Student: The target is peptide methionine sulfoxide reductase from Actinomycetes, with the sequence: MAEPLLDLLARVPTGWSAVRFAGARWGLRRTEAAGGRSVAVYAEELGGSGVVSANVYLTDAGAVLRPCEMPAERVLSFLRGWVPLEGPESRIG

The starting nanobody, numbered sequentially along its chain, is: QLQLVESGGGLVQAGGSMRLSCAASRNIGDGGMGWHRQAPGKQRELVAKIVREYIYYADSVKGRFTISRDNTKNTVYLQMNSLKVEDTAVYYCAARDGATFRLYWGQGTQVTVSS

Modelled complex:
Amino acid sequence: MAEPLLDLLARVPTGWSAVRFAGARWGLRRTEAAGGRSVAVYAEELGGSGVVSANVYLTDAGAVLRPCEMPAERVLSFLRGWVPLEGPESRIG
Amino acid sequence: QLQLVESGGGLVQAGGSMRLSCAASRNIGDGGMGWHRQAPGKQRELVAKIVREYIYYADSVKGRFTISRDNTKNTVYLQMNSLKVEDTAVYYCAARDGATFRLYWGQGTQVTVSS
């Protein structure tokens, strides 16, 4: 079943994180404004040109996704499918 | 607004070396910087990219090109060694603003490798 947008958003760490999505490494960034009522989510492929970008506005009626010049499903697919890159075997040092 | 100022480029013989530089007009935070190139009749392709500690090279340039970044000068460099005729292209600096996530491009600099 599809997860609610708020649950998907809650999994995204504040700040910058290295993640894996669809077999590639991505940088994922979450920033907040307006006391947490506005959340910017941005991801860029580290070895390619892929981009995910959207704002999420938290209202009394729920979360509103505003993609930045891309289809909403592109953003939602990313939010559902990313996993942390920083497992023990993915980083040496 | 962010401006990218490229320097370097020109004509070089195959086997030679060249260094490109690109300075951003302000700090872009943890946004990535990199180099793309476009040969005549081809699509622009990513050559090398640096985001924080992560570095990427296209397979065609691995071992020959080195990207580096000096954050105190907001500058990215591309050292190109063992140049080949197929490296001939316009090279574009690209930078992503870490706060706004907008992508900015330089005007491009021609690199021509003669046999």

Tutor: All the structures and binding effects here come from computation, not from measurement.

Student: The first round makes two replacements in the binder, K49Y and F101M. What happens?

Tutor: K49, in CDR2, forms a salt bridge with target E44 and hydrogen bonds to the backbone of target E45 and G48. F101, in CDR3, rests against target R29 and Y42. With both replaced, predicted affinity falls sharply, so the starting design remains the parent, the best so far on which each round builds. The variant has no reliable placement on the target. Losing the lysine's bonds is a plausible cause, but either replacement could be responsible.

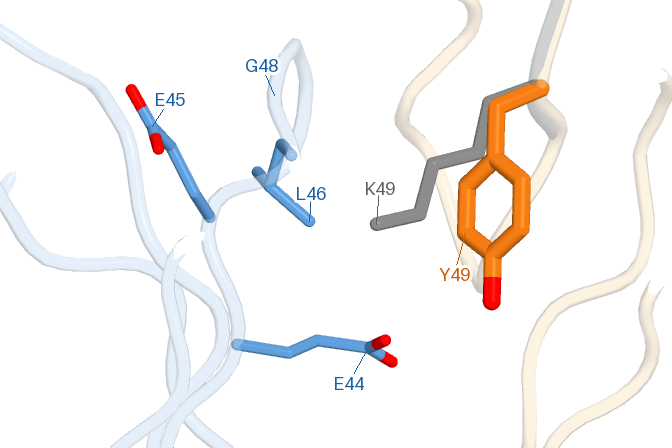
K49Y laid onto the parent's pose, with the old side chain gray, the new one orange, and target E44, E45, L46 and G48 blue. In every panel, a dashed line is a polar contact in that particular model; a bond that most other predictions lack is treated as absent in the text.

Student: What about V51A in the binder's CDR2?

Tutor: The valine touches target L46. The variant is a much poorer predicted binder and is dropped. Its binding position is uncertain, but alanine may be too small to maintain that hydrophobic contact.

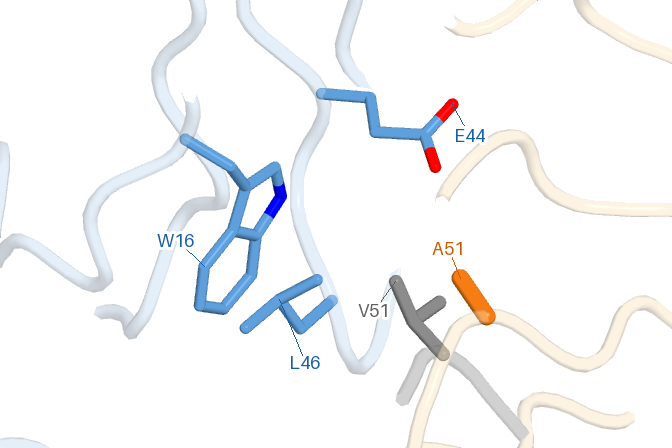
V51A with target W16, E44 and L46.

Student: How does I28T fare?

Tutor: I28, in CDR1, has no consistent contact with the target. Predicted affinity is much higher, and this becomes the parent. T28 has no lasting contact either, but binder V51 now meets target E44, binder E53 forms a salt bridge with target R91, and binder Y54 hydrogen bonds to the backbone of target S17. The effect looks indirect, perhaps through the shape of the loop.

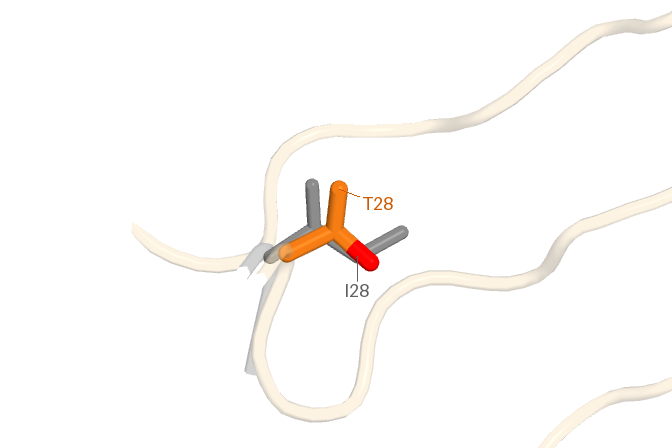
I28T, with the old binder laid onto the new pose and no target residue near enough to draw.

Student: With T28 carried forward, what does V51Y do?

Tutor: Binder V51 now lies against target W16, E44 and L46. Tyrosine brings a large predicted loss, so valine stays. The ring touches and hydrogen bonds to W16 but leaves the other two. The binder shifts, losing the backbone hydrogen bond from its G32 to target E44, which suggests tyrosine is too bulky here.

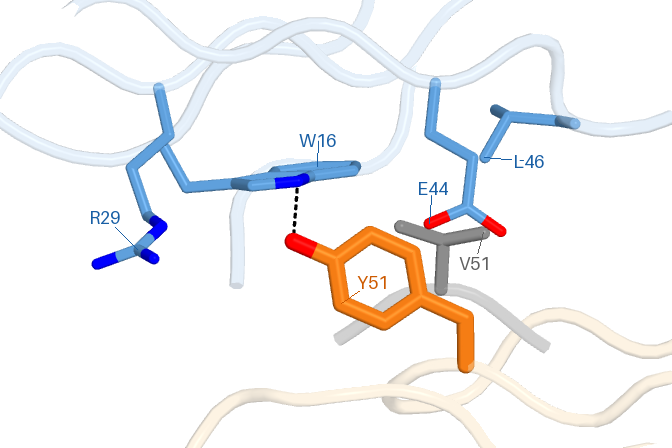
V51Y with target W16, R29, E44 and L46.

Student: And Y54N, also in CDR2?

Tutor: Y54 spreads across target W16, S17, A18, G27 and L46, and bonds to the S17 backbone. Predicted affinity decreases greatly, and the parent stands. No dependable complex emerges, though a small polar asparagine probably cannot cover the surface that the ring does.

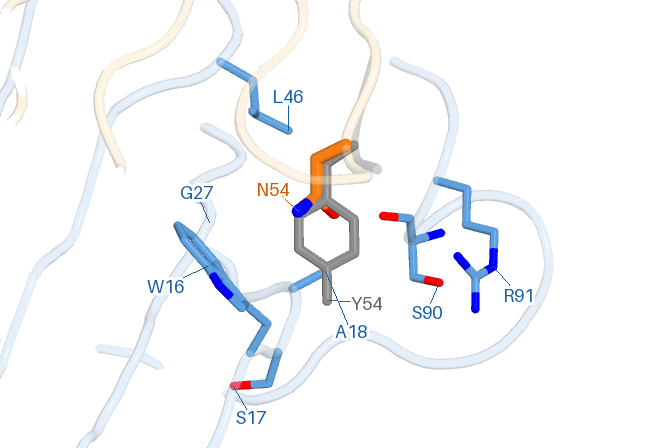
Y54N laid onto the parent's pose, near target W16, S17, A18, G27 and L46.

Student: What happens next door with E53D?

Tutor: Binder E53 leans on target R91 and pairs with its charge. Predicted affinity is about unchanged, and the parent keeps glutamate. Aspartate still makes the salt bridge, so the shorter acid apparently reaches well enough.

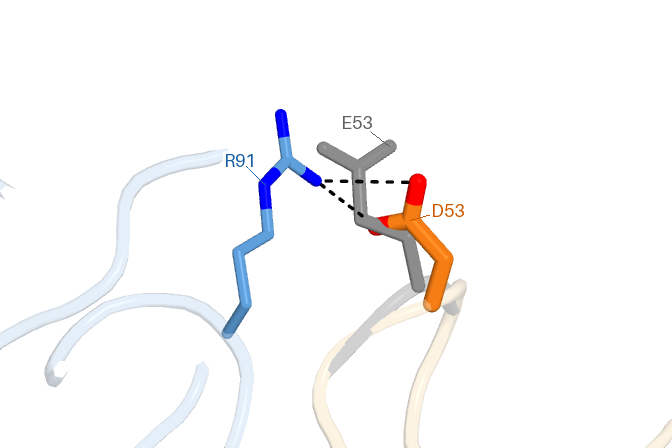
E53D with target R91.

Student: What does I55P do?

Tutor: This CDR2 residue uses its backbone to hydrogen bond with target R25 and with the backbone of target R91 and G93. Predicted affinity falls steeply, so isoleucine stays. Of those bonds, only the one to R25 survives, and neighboring contacts go too. Proline lacks an amide hydrogen and restricts the chain, which likely disrupts the backbone pairing.

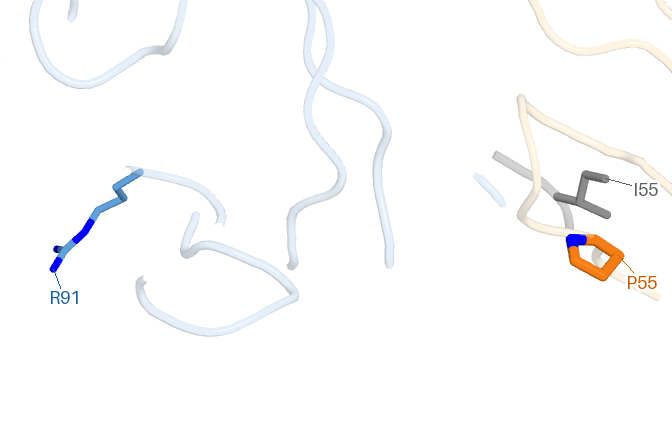
I55P with target R91.

Student: How about V51R in the binder?

Tutor: The valine sits among target W16, E44 and L46. Arginine makes a far poorer predicted binder and is not kept. The complex is too uncertain to read contacts from. Although arginine could in principle pair with E44, a long charged chain probably fits badly between the hydrophobic neighbors.

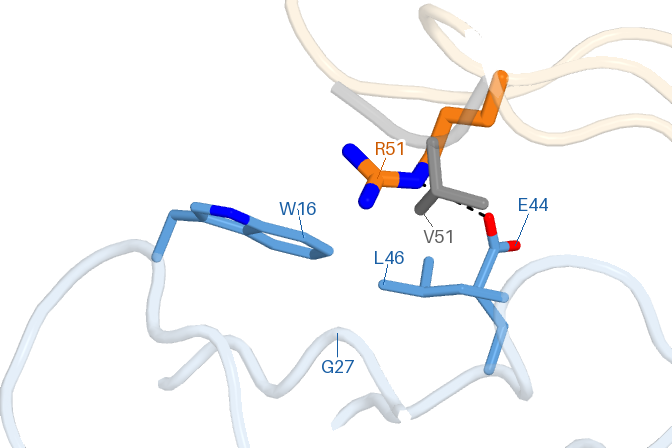
V51R with target W16, G27, E44 and L46.

Student: What comes of R96F in CDR3?

Tutor: R96 touches target E44 and V51, forming a salt bridge with E44 and a hydrogen bond to the backbone of target S49. Predicted affinity is lower, and arginine stays. Phenylalanine still touches both residues but can make neither polar bond. A new salt bridge between binder R102 and target E69 apparently does not make up for them.

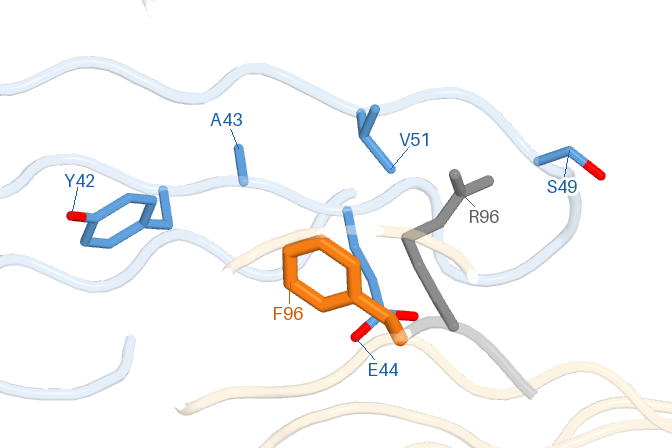
R96F with target Y42, E44, S49 and V51.

Student: What if binder position 28 changes again, with T28V?

Tutor: T28 holds no stable contact with the target. The result is a large predicted loss, so threonine remains. Valine makes no stable contact either, while binder V51 loses target E44 and binder Y54 loses target S17. Valine resembles threonine in shape but, like isoleucine, has no hydroxyl. That group may help organize CDR1, though the contacts do not show how.

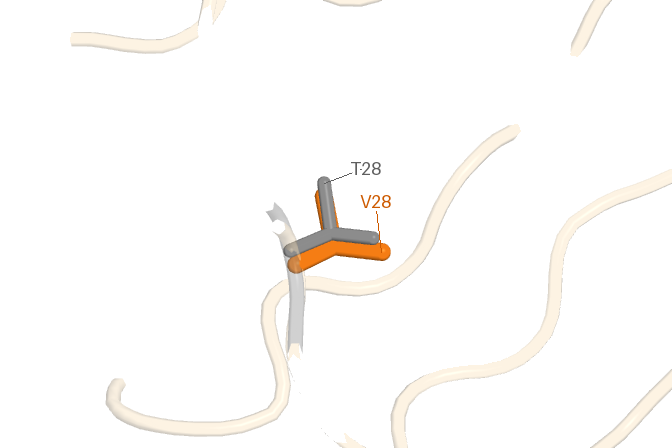
T28V, with the old binder laid onto the new pose and no target residue within drawing range.

Student: How do D30S and T100M work out together?

Tutor: D30, in CDR1, lies against target W16 and forms a salt bridge with target R29. T100, in CDR3, only grazes target E69. Predicted affinity decreases sharply, and neither replacement is kept. S30 offers R29 just a hydrogen bond, and M100 finds no regular partner. The missing charge pair is a reasonable suspect, but this round cannot separate the two changes.

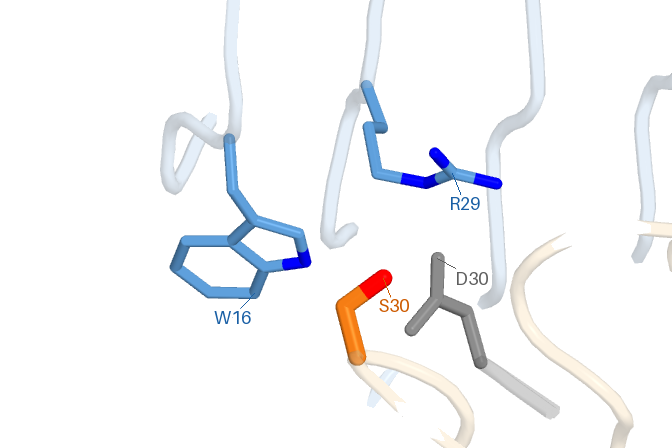
D30S with target W16 and R29.

Student: And G32K with K49F?

Tutor: Binder G32, in CDR1, bonds through its backbone to target E44. Binder K49 pairs with that same acid, touches target L46 and bonds to the backbone of target E45 and G48. Predicted affinity is far lower, leaving the parent in place. The variant cannot be positioned with confidence. Phenylalanine cannot supply the lysine's polar bonds, and a side chain at 32 may crowd the interface, so either could matter.

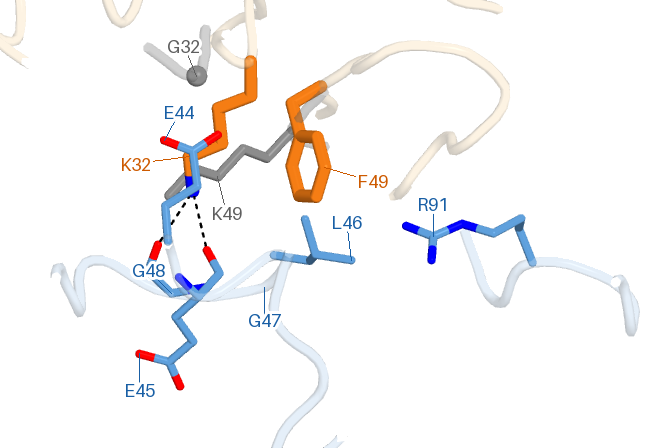
K49F and G32K with target E44, E45, L46, G47, G48 and R91.

Student: What does Y54E do in CDR2?

Tutor: The tyrosine covers target W16, S17, A18, G27 and L46. Predicted affinity falls, so it stays. Glutamate still touches A18 and L46 and gains a salt bridge with target R25, but binder I55 loses its backbone bonds to target R91 and G93. The new charge pair may partly offset the missing ring, which would explain a milder loss than with asparagine.

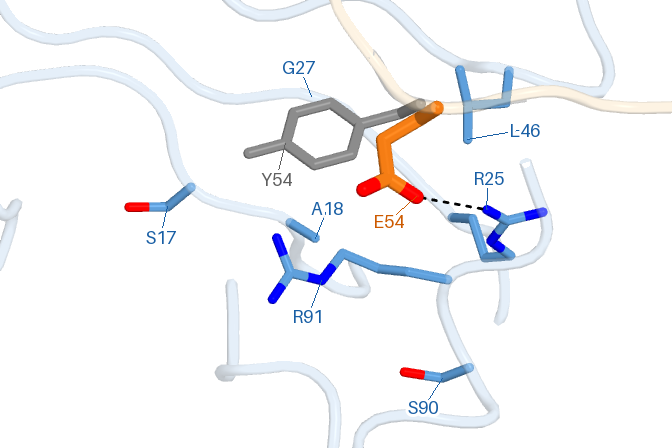
Y54E with target S17, A18, R25, G27 and L46.

Student: What about G32L with E53S?

Tutor: In the parent, G32 bonds to target E44 and E53 pairs with target R91. The variant is a much poorer predicted binder, and it is set aside. It has no trustworthy pose. Leucine may not fit where glycine does, and serine removes a charge, but neither is tested alone.

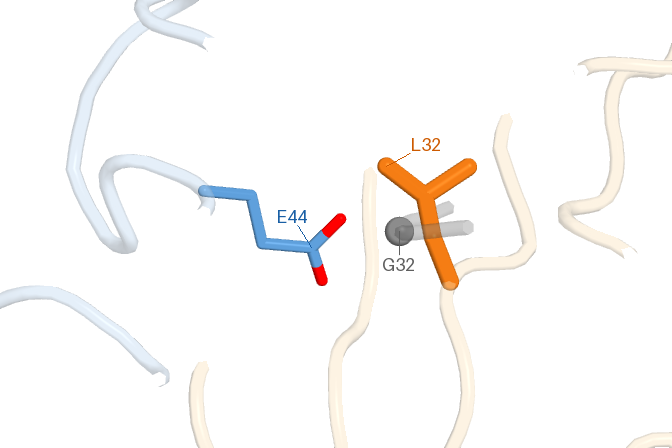
G32L with target E44.

Student: How does F101M fare on its own?

Tutor: In this parent, F101 rests on target Y42, S53 and C68. Predicted affinity decreases greatly, and phenylalanine remains. Methionine touches target R29 and Y42 but no longer S53 or C68, and binder E53 and Y54 lose polar bonds. It may fail to hold CDR3 against the patch around S53, so this replacement could also have contributed to the first round's loss.

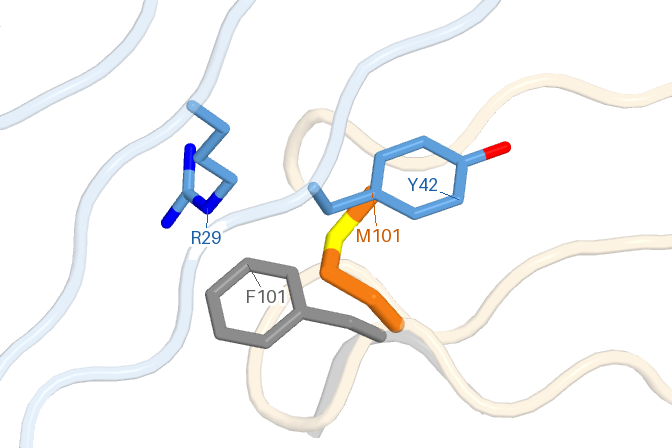
F101M, with the old binder laid onto the new pose, beside target R29 and Y42.

Student: What happens with G31D and Y57H?

Tutor: G31, in CDR1, just brushes target Y42 and E44, while Y57, in CDR2, lies on target I92. Together the replacements bring a large predicted loss and are dropped. D31 gains a salt bridge with target R29, but H57 has no persistent contact, and the binder moves, breaking its G32 bond to target E44. Either the added bulk at 31 or the lost packing at 57 could outweigh the new charge pair.

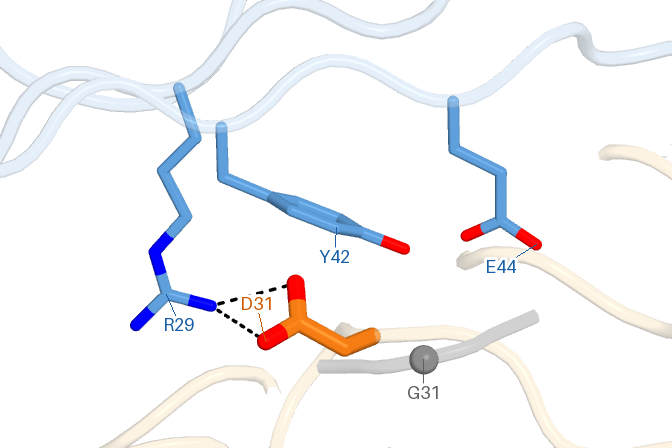
G31D with target R29, Y42 and E44.

Student: And V51L with R52H, both in CDR2?

Tutor: Binder V51 contacts target W16, E44 and L46, and R52 also touches W16. Predicted affinity rises, and both replacements join T28 in the new parent. Leucine keeps the valine's partners and reaches target G27, histidine stays against W16, and binder Y54 adds a hydrogen bond to the backbone of target A18. A slightly larger aliphatic chain may fill the space better, but the gain cannot be assigned to either replacement alone.

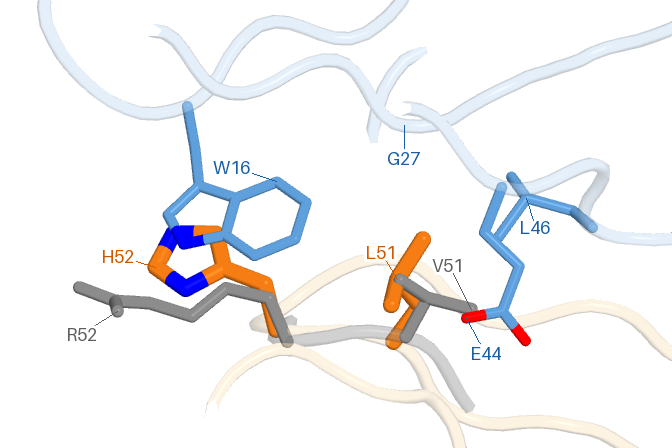
V51L and R52H with target W16, G27, E44 and L46.

Student: What does F101R do to that parent?

Tutor: Binder F101 still sits against target Y42, S53 and C68. Predicted affinity is about the same, so phenylalanine is retained. Arginine loses C68 but touches Y42 and S53 and hydrogen bonds to the serine. Keeping hold of S53 may be why it is tolerated where methionine is not, although the two are tried in different parents.

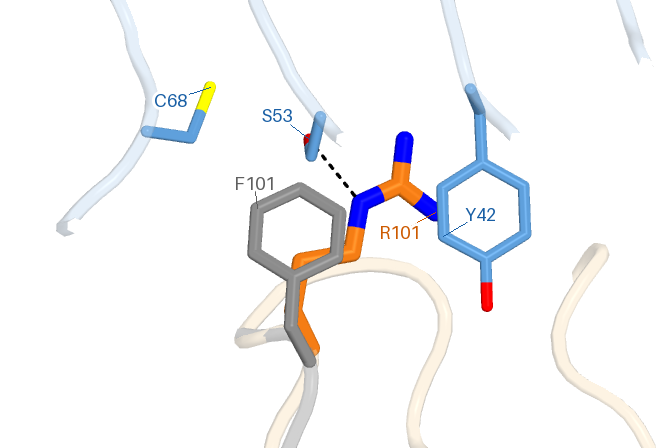
F101R with target Y42, S53 and C68.

Student: How about Y54F?

Tutor: Binder Y54 now touches target W16, S17, A18, G27, L46 and S90, and bonds to the backbone of S17 and A18. Predicted affinity holds roughly level, and the parent keeps tyrosine. Phenylalanine gives up the hydrogen bonds and S90 but covers the rest, suggesting that the ring matters more than its hydroxyl.

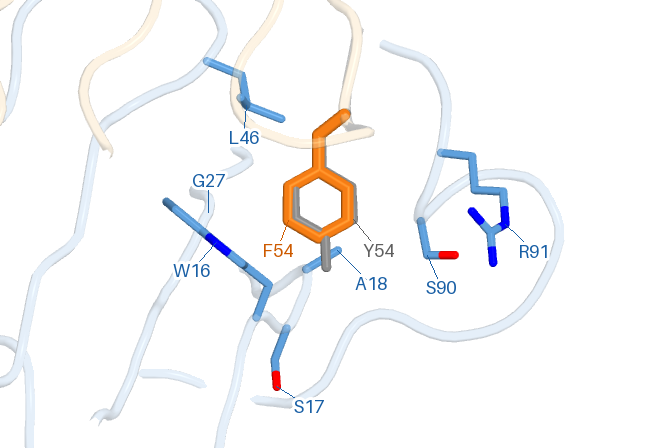
Y54F with target W16, S17, A18, G27, L46 and S90.

Student: Which design comes out best overall?

Tutor: The one carrying I28T, V51L and R52H. It is a far better predicted binder than the starting design, with a confidently modelled interface. Its sequence is: QLQLVESGGGLVQAGGSMRLSCAASRNTGDGGMGWHRQAPGKQRELVAKILHEYIYYADSVKGRFTISRDNTKNTVYLQMNSLKVEDTAVYYCAARDGATFRLYWGQGTQVTVSS

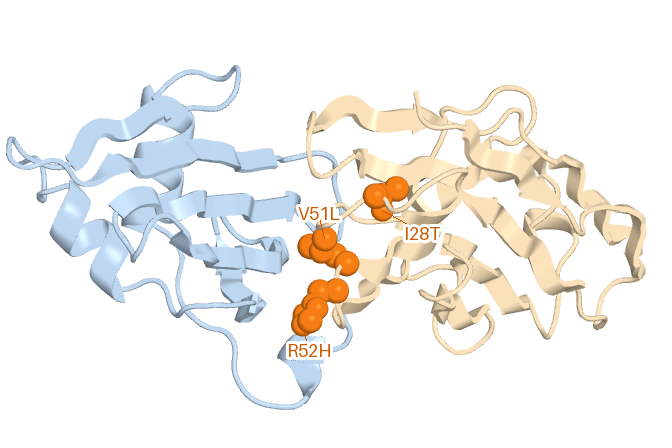
The whole final complex, with the target pale blue, the binder pale orange and the side chains that differ from the start as orange spheres.

Student: So what does this target want from a binder?

Tutor: The predictions favor a CDR2 that covers the surface around target W16 and L46, with a medium aliphatic side chain at binder position 51 and an aromatic ring at 54. Leucine at 51 with histidine at 52 is the best combination tried. Around that patch they favor matched charges: binder K49 and R96 against target E44, and binder D30 against target R29, though only R96 is tested alone. Binder position 101 accepts phenylalanine or arginine, both reaching target Y42 and S53, and either acid serves at binder position 53. Threonine is strongly preferred at 28, even without a steady contact of its own.

In the binder, the predictions argue against tiny, bulky or charged residues at 51, losing the ring at 54, methionine at 101, and proline at 55, whose backbone pairs with the target. Keeping the glycines at 31 and 32 and the tyrosine at 57 also looks prudent, although that evidence comes only from paired replacements.